# Binding the active-site face of an Actinomycetota glutaredoxin

The target was a glutaredoxin from Actinomycetota, one of a family of small proteins that carry out thiol-disulfide exchange. The binder was an 88-residue helical minibinder. The site posed a mixed chemical problem: exposed aromatic rings and prolines called for close nonpolar packing, while arginines, a lysine and open backbone groups around them called for charge and hydrogen bonding.

Every structure described here was modelled, and every gain or loss in binding is a computed prediction, not a laboratory measurement.

Target sequence: MLDPDRYDQQAIEIVFVTSPRCHFCRDASELLEDLGDPYALNVREVALESVEGVAIASRFRVPFPPVLLIDGNYFGHGRISRRKLTKALDAIVGAEVAK

Starting binder sequence: SKAKERRELINAGSYAIQDVLGEGDDDEYQRKVFRVAKKLADKVKKEFEKELGMPASNIDKFYKYFKKVARKNKKEIKKLIKEAKAND

Backbone model:
């Protein structure tokens, strides 16, 4: 039986597509780790050269990694702004909790 | 593969341009940067290999060289980005 408190604290699903020679990927990874404290994030790392990574890059016509999806929706690629990412996450939390 | 290697050079160029210009993390802007890096990559590769005497597969040094090129050509690169199409 699910705990009602878990209903109020649903994790935000992040798909994080990376590659080995990606100059912005370390910065994005560190940003996601930092934001794991104030937000409940479930981050799944996907290799760009994997079947799933190729499908994501093709679907969203992404020119270069990293790629971020938030709850299945395309957020952005390349250089990831802490300010813009935090704003997007706040909007999600605000829409769900309104507290 | 050769296509994958070329793509890595273009990506390095994209990163280099964005680091030098310090402008925008907007998704559309970054797509335009990619288009410009793609346009310049072959020429920069030839210049890099001639000047440094090493293959462009040395991505870290190629990236640093591309930054040097971007610094010397800021105005031209900014103009190219403004004219570039984000999706094509």
């Amino acid at each position: 039986m699910l705990d009602p408190d878990r209903y109020d604290q649903q994790a935000i699903e992040i798909v994080f597509v990376t590659s080995p020679r990606c100059h912005f990927c370390r910065d994005a990874s560190e940003l996601l780790e930092d934001l794991g404290d104030p937000y409940a994030l479930n981050v799944r790392e996907v290799a760009l050269e994997s079947v799933e990574g190729v499908a994501i890059a093709s679907r969203f016509r992404v020119p270069f990694p990293p790629v971020l999806l938030i709850d299945g929706n395309y957020f952005g690629h390349g250089r990831i702004s802490r300010r813009k990412l935090t704003k997007a996450l706040d909007a999600i939390v605000g829409a769900e909790v309104a507290k | 593969s050769k296509a994958k290697e070329r793509r890595e050079l273009i990506n390095a160029g994209s990163y280099a341009i964005q680091d030098v210009l310090g402008e925008g993390d907007d998704d559309e802007y970054q797509r335009k940067v990619f288009r410009v890096a793609k346009k310049l990559a072959d020429k920069v590769k030839k210049e890099f290999e001639k000047e440094l005497g090493m293959p462009a597969s040395n991505i870290d040094k190629f990236y640093k060289y591309f930054k040097k090129v971007a610094r010397k050509n800021k105005k031209e690169i900014k103009k190219l980005i403004k004219e570039a199409k984000a999706n094509d």

On the target, F24, P63 and F64 supplied much of the greasy surface, R21, R79 and K84 supplied positive charge, and Y74 and H77 offered polar groups. In the starting model, the binder's helix 1 lay near F24 and F64, while helix 2 ran past P63, Y74 and H77. Each trial below altered the baseline, meaning the best design so far.

## 1. F to H at position 34

Position 34 lay on the binder's helix 2, where F34 rested against the target's P63 and F64. The swap put a smaller, more polar ring there.

The H34 mutant was predicted to bind the target more avidly than the baseline, and it became the new baseline. H34 kept contact with both P63 and F64, so the contacts alone do not explain the gain. A compact ring with some polarity may simply suit this spot better.

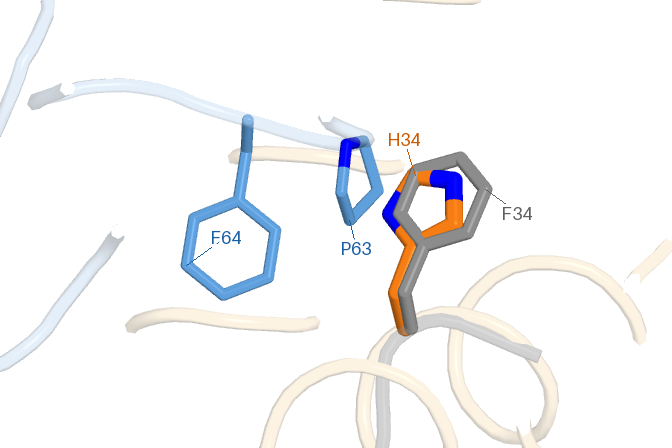
Close-up of F to H at position 34, with the old side chain in gray, the new one in orange and the target's P63 and F64 in blue. Dashes in these pictures mark polar contacts in a single prediction; the text counts only contacts that most of the models share.

## 2. Q to L at position 30

Q30, also on helix 2, used its side chain to hydrogen-bond to the backbone of the target's H77 and R79, and it lay against H77, G78 and R79. Leucine is of similar size but nonpolar.

The model suggested that this swap left affinity for the target much lower than before, so the baseline stood. L30 could not be placed reliably, leaving no new contacts to read. The likely cause is that leucine cannot make glutamine's hydrogen bonds.

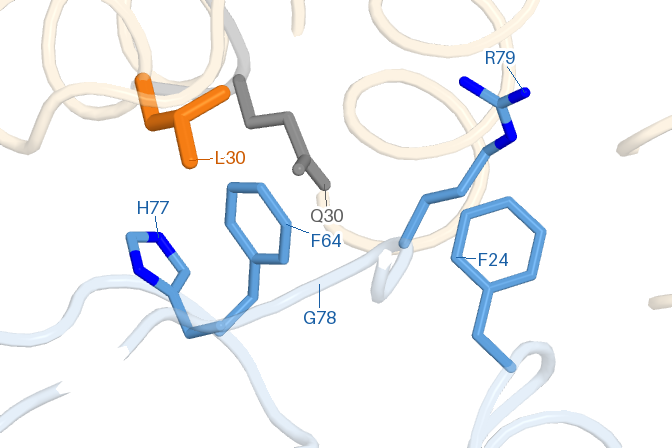
Close-up of Q to L at position 30, near the target's H77, G78 and R79.

## 3. Q to Y at position 18

Q18 sat on helix 1 and touched the target's F24. The swap replaced a flexible polar chain with a bulky aromatic ring.

Judged against the baseline, Y18 conferred severely diminished predicted binding, and Q18 was kept. The model gave no dependable position for the new side chain. Tyrosine's rigid bulk was probably hard to fit here, even with an aromatic residue close by.

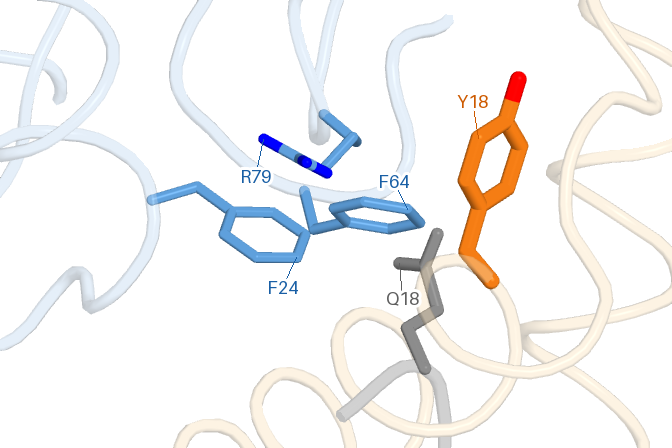
Close-up of Q to Y at position 18, with the target's F24, F64 and R79.

## 4. R to M at position 31

On helix 2, the side chain of R31 hydrogen-bonded to the backbone of the target's F60 and R61 and to Y74, and it also lay against P63. Methionine is long too, but uncharged.

Entry — R to M at position 31, binder against the target: a predicted regression from the baseline, which stayed as it was. M31 kept only the P63 contact. Nearby, the binder's D25 swapped its contact with R79 for one with K84, D27 touched H77, and S14 drew away from F64. The loss fits methionine's inability to replace arginine's hydrogen bonds.

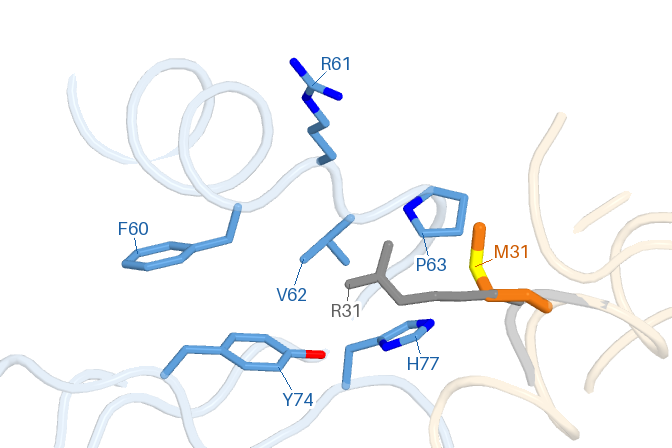
Close-up of R to M at position 31, with the target's F60, R61, P63 and Y74.

## 5. D to E at position 27

D27, on helix 2, hydrogen-bonded to the side chains of the target's Y74 and H77 and to the backbone of H77, and it packed against Y74. Glutamate carries the same charge on a longer chain.

Here the swap lowered predicted binding by a wide margin, and D27 remained in the baseline. E27 still reached Y74 and H77 but lost the bond to the H77 backbone. The binder's R31 moved against H77, while D25 lost R79. The extra length probably spoiled a close fit.

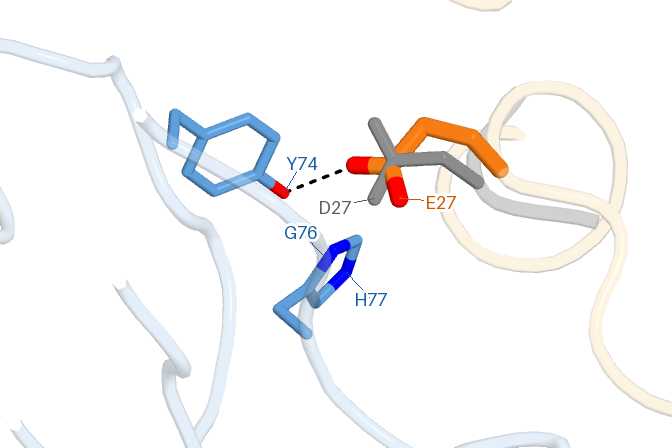
Close-up of D to E at position 27, with the target's Y74, G76 and H77.

## 6. H to M at position 34

This trial returned to position 34, where the baseline's H34 lay against the target's P63 and F64. Methionine offered a flexible, nonpolar chain instead of a ring.

The M34 mutant was expected to bind the target far less avidly than the baseline, so H34 was retained. The modelled placement of M34 was too uncertain to interpret. Losing the flat, partly polar ring is a plausible reason.

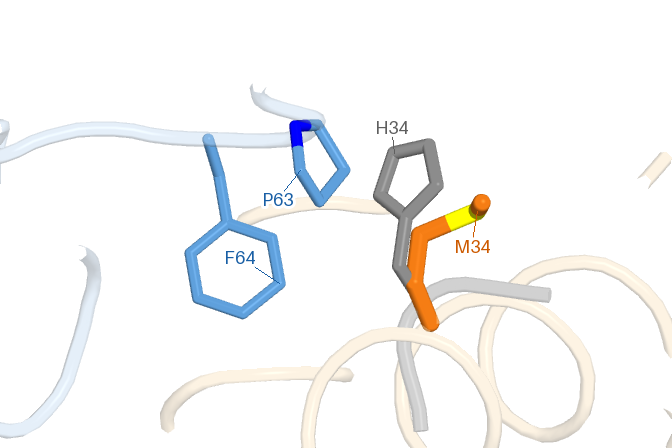
Close-up of H to M at position 34, beside the target's P63 and F64.

## 7. H to Y at position 34

The same H34, touching the target's P63 and F64, was next exchanged for tyrosine, a larger ring carrying a hydroxyl.

The model suggested that the swap left affinity for the target lower than before, and the baseline did not change. Y34 still met P63 and F64. On helix 1, however, the binder's N11 lost F64, and Y15 lost both C22 and its hydrogen bond to the P65 backbone. The larger ring may have crowded the arrangement around it.

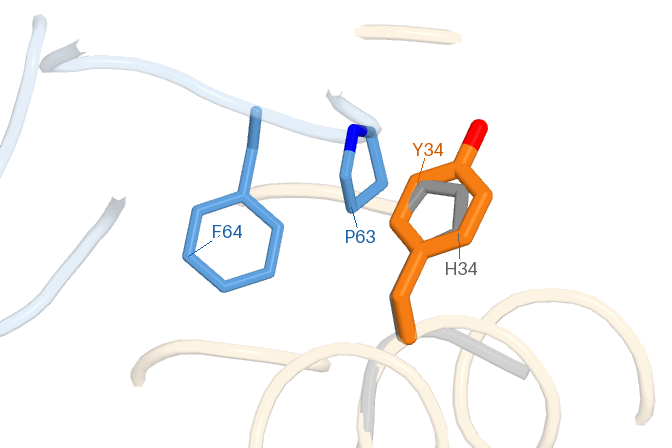
Close-up of H to Y at position 34, beside the target's P63 and F64.

## 8. S to T at position 14

S14, on helix 1, touched the target's F64. Threonine keeps the hydroxyl and adds a methyl group.

Judged against the baseline, T14 conferred about the same predicted binding, and the swap was not carried forward. T14 kept F64. Elsewhere on the binder, D19 gained F24 but came near D27, a like charge; Q30 gained F64; N11 lost F64; and R31 lost its bond to Y74. These small gains and losses may have cancelled out.

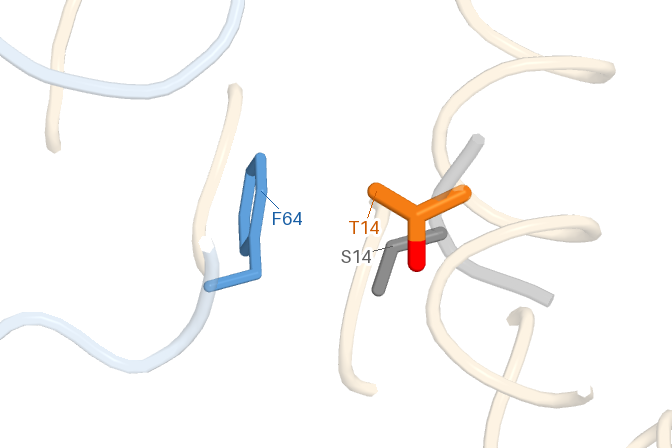
Close-up of S to T at position 14, facing the target's F64.

## 9. Q to M at position 18 with D to N at position 25

Two swaps were made together. On helix 1, Q18 touched the target's F24. In the loop after it, D25 lay against R79 and S81 and formed a salt bridge with K84. Methionine made position 18 nonpolar, and asparagine removed the charge at position 25.

Entry — Q18 to M with D25 to N, binder against the target: a predicted improvement on the baseline, and both swaps were carried forward. M18 touched F24, F64 and R79, and its backbone hydrogen-bonded to R79. N25 kept R79 and S81 without the salt bridge. The binder's N11 lost F64, and Y15 lost C22 and the P65 backbone. Methionine's nonpolar surface near two phenylalanines may have helped, but the pair was never separated, so neither swap can take the credit.

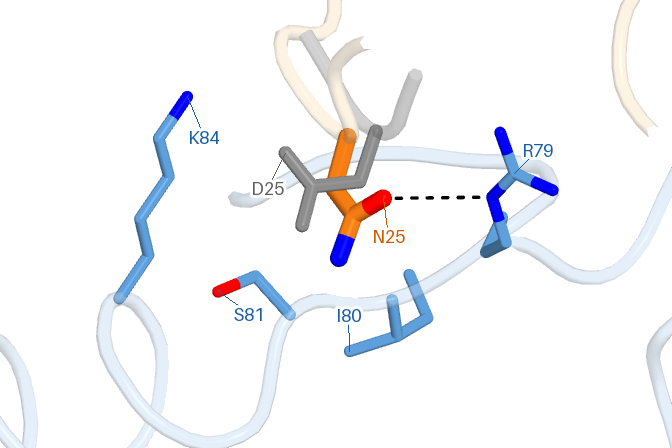
Close-up of D to N at position 25, with the target's R79, I80, S81 and K84.

## 10. R to Y at position 31 with H to K at position 34

Both swaps fell on helix 2. R31 hydrogen-bonded to the backbone of the target's F60 and R61 and to Y74, and lay against P63; H34 also rested on P63. Tyrosine replaced the arginine, and lysine replaced the histidine.

Here the double swap lowered predicted binding sharply, and the baseline kept R31 and H34. Neither new side chain had a trustworthy position. The pair gave up both arginine's hydrogen-bonding group and histidine's ring, which may explain the drop, though not how much each swap contributed.

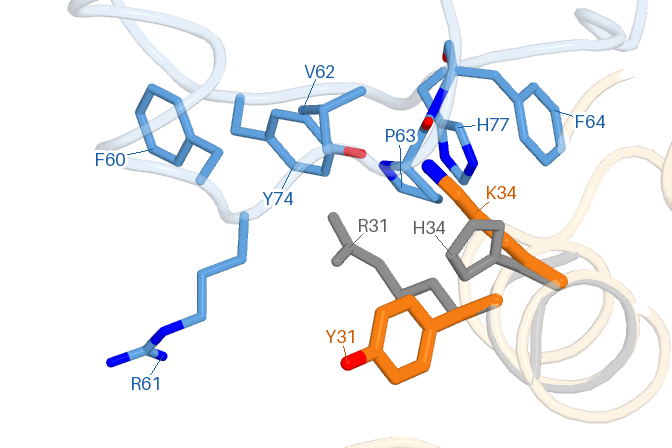
Close-up of R to Y at position 31 and H to K at position 34, laid onto the earlier design's pose near the target's F60, R61, P63, F64 and Y74.

## 11. S to T at position 14

The swap from trial 8 was repeated on a baseline that now held M18 and N25. S14 again touched the target's F64.

The T14 mutant was predicted to bind the target more avidly than the baseline, and it became the new baseline. T14 stayed on F64, while the binder's Y15 regained C22 and its bond to the P65 backbone. Against that, M18 lost F64, D19 lost a hydrogen bond to H23, N25 lost S81, and K4 came near the like-charged R21. Threonine's added methyl may favor the aromatic F64, but its value evidently depended on the surrounding residues.

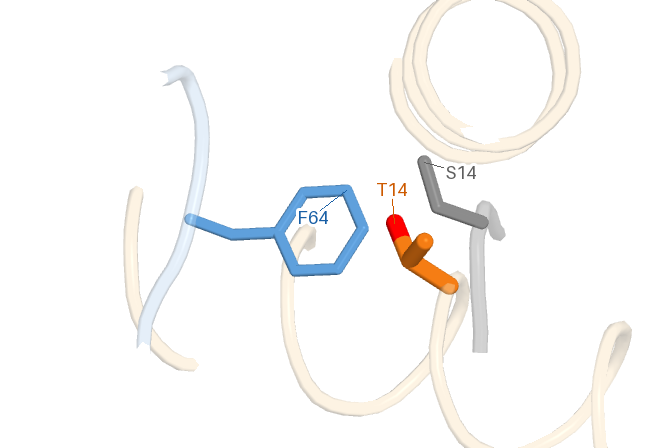
Close-up of S to T at position 14 in the later background, facing the target's F64.

## 12. D to E at position 27

In this baseline, D27 hydrogen-bonded to the target's Y74 and packed against it. The longer glutamate was tried again.

The model suggested that the swap left affinity for the target lower than before, and D27 stayed. E27 kept Y74 and added a hydrogen bond to H77, while the binder's M18 gained contacts with F64 and R79. The contacts therefore do not account for the loss. An awkward fit for the longer chain remains a possibility.

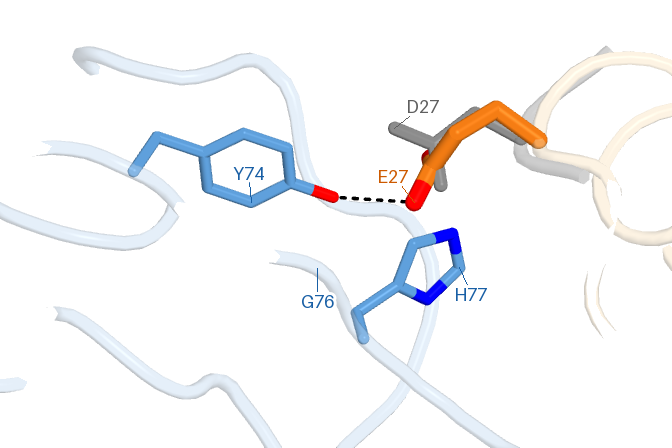
Close-up of D to E at position 27 in the later background, with the target's Y74, G76 and H77.

## 13. D to Q at position 26

D26 sat in the loop leading into helix 2 and made only a marginal contact with the target's K84. Glutamine is polar but neutral.

Judged against the baseline, Q26 conferred diminished predicted binding, and D26 was kept. Q26 held no lasting contact with the target, although the binder's M18 gained F64. Losing a negative charge near the positive K84 is a reasonable explanation.

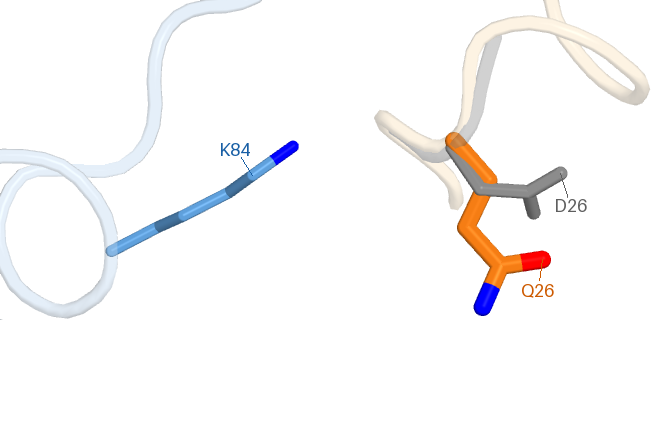
Close-up of D to Q at position 26, near the target's K84.

## 14. D to V at position 27

D27, with its hydrogen bond to the target's Y74, was next replaced by valine, which is branched and nonpolar.

Entry — D to V at position 27, binder against the target: a large predicted regression from the baseline, which was left unaltered. V27 had no clearly resolved position. Valine's side chain cannot form a hydrogen bond with Y74, which probably mattered.

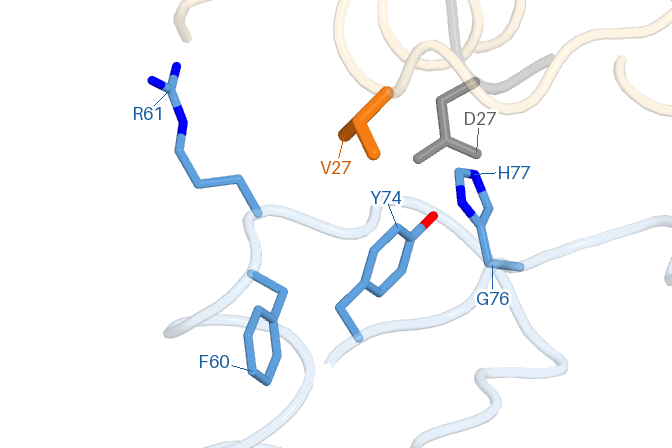
Close-up of D to V at position 27, with the target's F60, R61, Y74, G76 and H77.

## 15. Y to R at position 15

Y15, on helix 1, contacted the target's C22, H23, F24 and F64, and its side chain hydrogen-bonded to the P65 backbone. Arginine replaced the aromatic ring with a long, positively charged chain.

Here the swap lowered predicted binding drastically, and Y15 was retained. The model did not settle on a position for R15. A charged chain is probably a poor substitute for a ring between two phenylalanines.

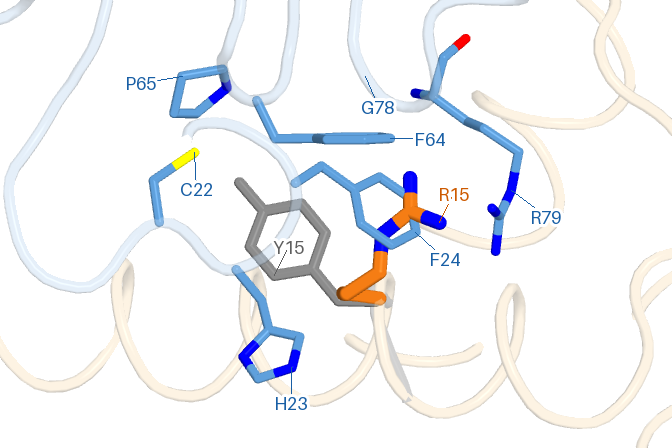
Close-up of Y to R at position 15, laid onto the earlier design's pose near the target's C22, H23, F24, F64 and P65.

## 16. M to L at position 18

The baseline's M18 rested on the target's F24. Leucine is also nonpolar, but shorter and branched.

The L18 mutant was expected to bind the target less avidly than the baseline, so M18 stayed. L18 touched F24 and F64, and its backbone hydrogen-bonded to R79. The binder's N25 gained S81 but lost its bond to the R79 backbone, while D27 and R31 gained bonds to H77 and the F60 backbone. The added contacts do not explain the loss; methionine's slimmer, more flexible shape may simply have fitted better.

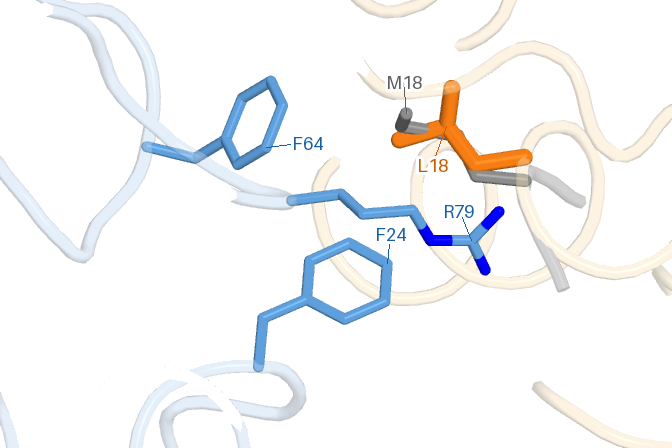
Close-up of M to L at position 18, with the target's F24, F64 and R79.

## 17. N to E at position 25

In the loop, N25 hydrogen-bonded to the target's R79 backbone and to K84, and it lay against R79. Glutamate brought a longer chain and a negative charge.

The model suggested that the swap left affinity for the target lower than before, and N25 was kept. E25 touched R79 and S81 and hydrogen-bonded to S81, but made no salt bridge with K84. The binder's M18 gained F64 and R79. Glutamate's greater length may have cost the two hydrogen bonds that asparagine had made.

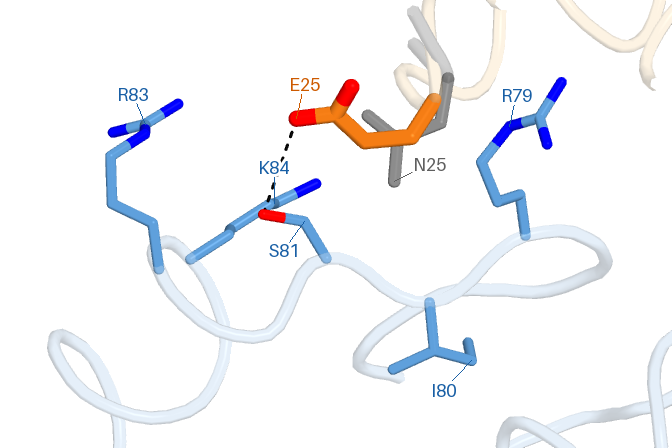
Close-up of N to E at position 25, with the target's R79, I80, S81 and K84.

## 18. Y to W at position 15

Y15 still contacted the target's C22, H23, F24 and F64 and hydrogen-bonded to the P65 backbone. Tryptophan kept the aromatic character in a larger side chain without a hydroxyl.

Judged against the baseline, W15 conferred greatly diminished predicted binding, and Y15 remained. W15 met R21, C22, H23 and F24 but lost F64 and the P65 backbone. The binder's I59 also lost R21. The missing hydroxyl, the larger size or both could account for this.

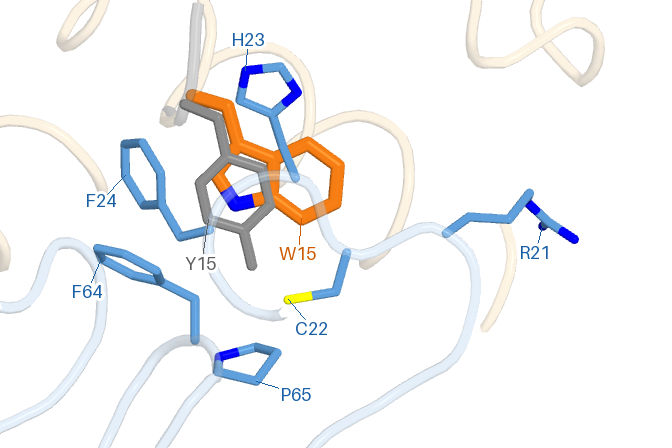
Close-up of Y to W at position 15, with the target's R21, C22, H23, F24, F64 and P65.

## 19. E to Y at position 8

E8, on helix 1, lay against the target's R21 and formed a salt bridge with it. Tyrosine exchanged that charge for an aromatic ring.

Entry — E to Y at position 8, binder against the target: a predicted improvement on the baseline, and the swap was adopted. Y8 touched both P20 and R21, and the binder's K4 no longer sat close to the like-charged R21. Aromatic rings often pack well against proline and arginine, which may have outweighed the lost salt bridge.

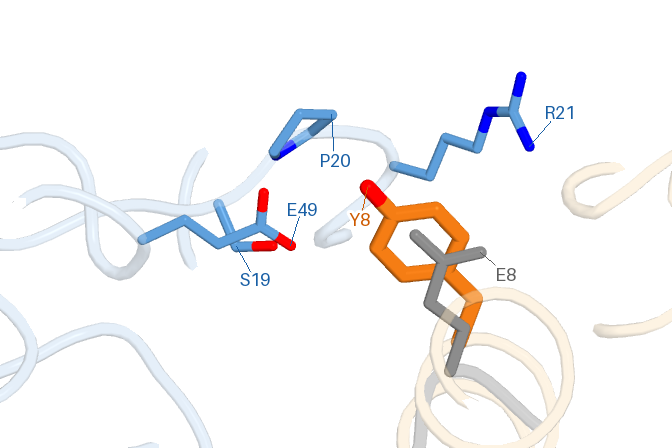
Close-up of E to Y at position 8, with the target's S19, P20, R21 and E49.

## The overall best design

The design from trial 19 was the overall best, with a predicted affinity far above that of the starting binder. It carried Y8, T14, M18, N25 and H34.

Final binder sequence: SKAKERRYLINAGTYAIMDVLGEGNDDEYQRKVHRVAKKLADKVKKEFEKELGMPASNIDKFYKYFKKVARKNKKEIKKLIKEAKAND

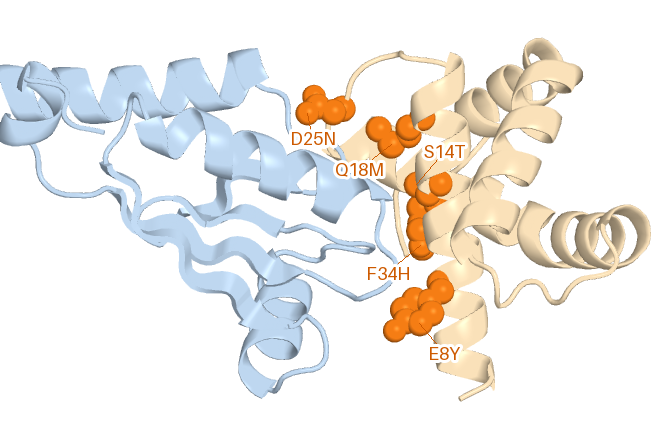
The whole final complex, with the target in pale blue, the binder in pale orange and the side chains that differ from the start shown as orange spheres.

## What this target wants from a binder

The predictions favored a ring of the right size at the center of helix 1. Tyrosine at position 15 filled the area around the target's C22, H23, F24 and F64 while bonding to the P65 backbone; both tryptophan and arginine were much worse. Beside it, position 18 favored methionine over leucine. Tyrosine did badly there when it replaced the original glutamine. Threonine at position 14 helped against F64 only in the later background, and tyrosine at position 8 suited P20 and R21.

Helix 2 needed specific polar groups. The predictions favored aspartate at position 27 near Y74, glutamine at 30 for the H77 and R79 backbone, and arginine at 31 for the backbone near R61. Greasy replacements at these positions lost binding, and even the longer glutamate failed twice at 27. Position 34, against P63 and F64, favored histidine over phenylalanine, tyrosine and methionine; lysine was tried there only alongside a change at 31.

In the loop, aspartate at 26 was preferred to glutamine near K84. Asparagine at 25 was preferred to glutamate, but its advantage over aspartate is unproven because it arrived together with M18.

Other contacts in the final model, including K4 and R7 with the target's E49, D19 with R79, and D60 with R26, look useful but were never tested by a swap. Overall, the predictions favor closely sized rings over the aromatic patch and well-placed polar groups around it. They advise against extra bulk, misplaced charge and the loss of hydrogen bonds to the target's backbone. Counting contacts is not enough, since several swaps gained contacts and still lost predicted affinity.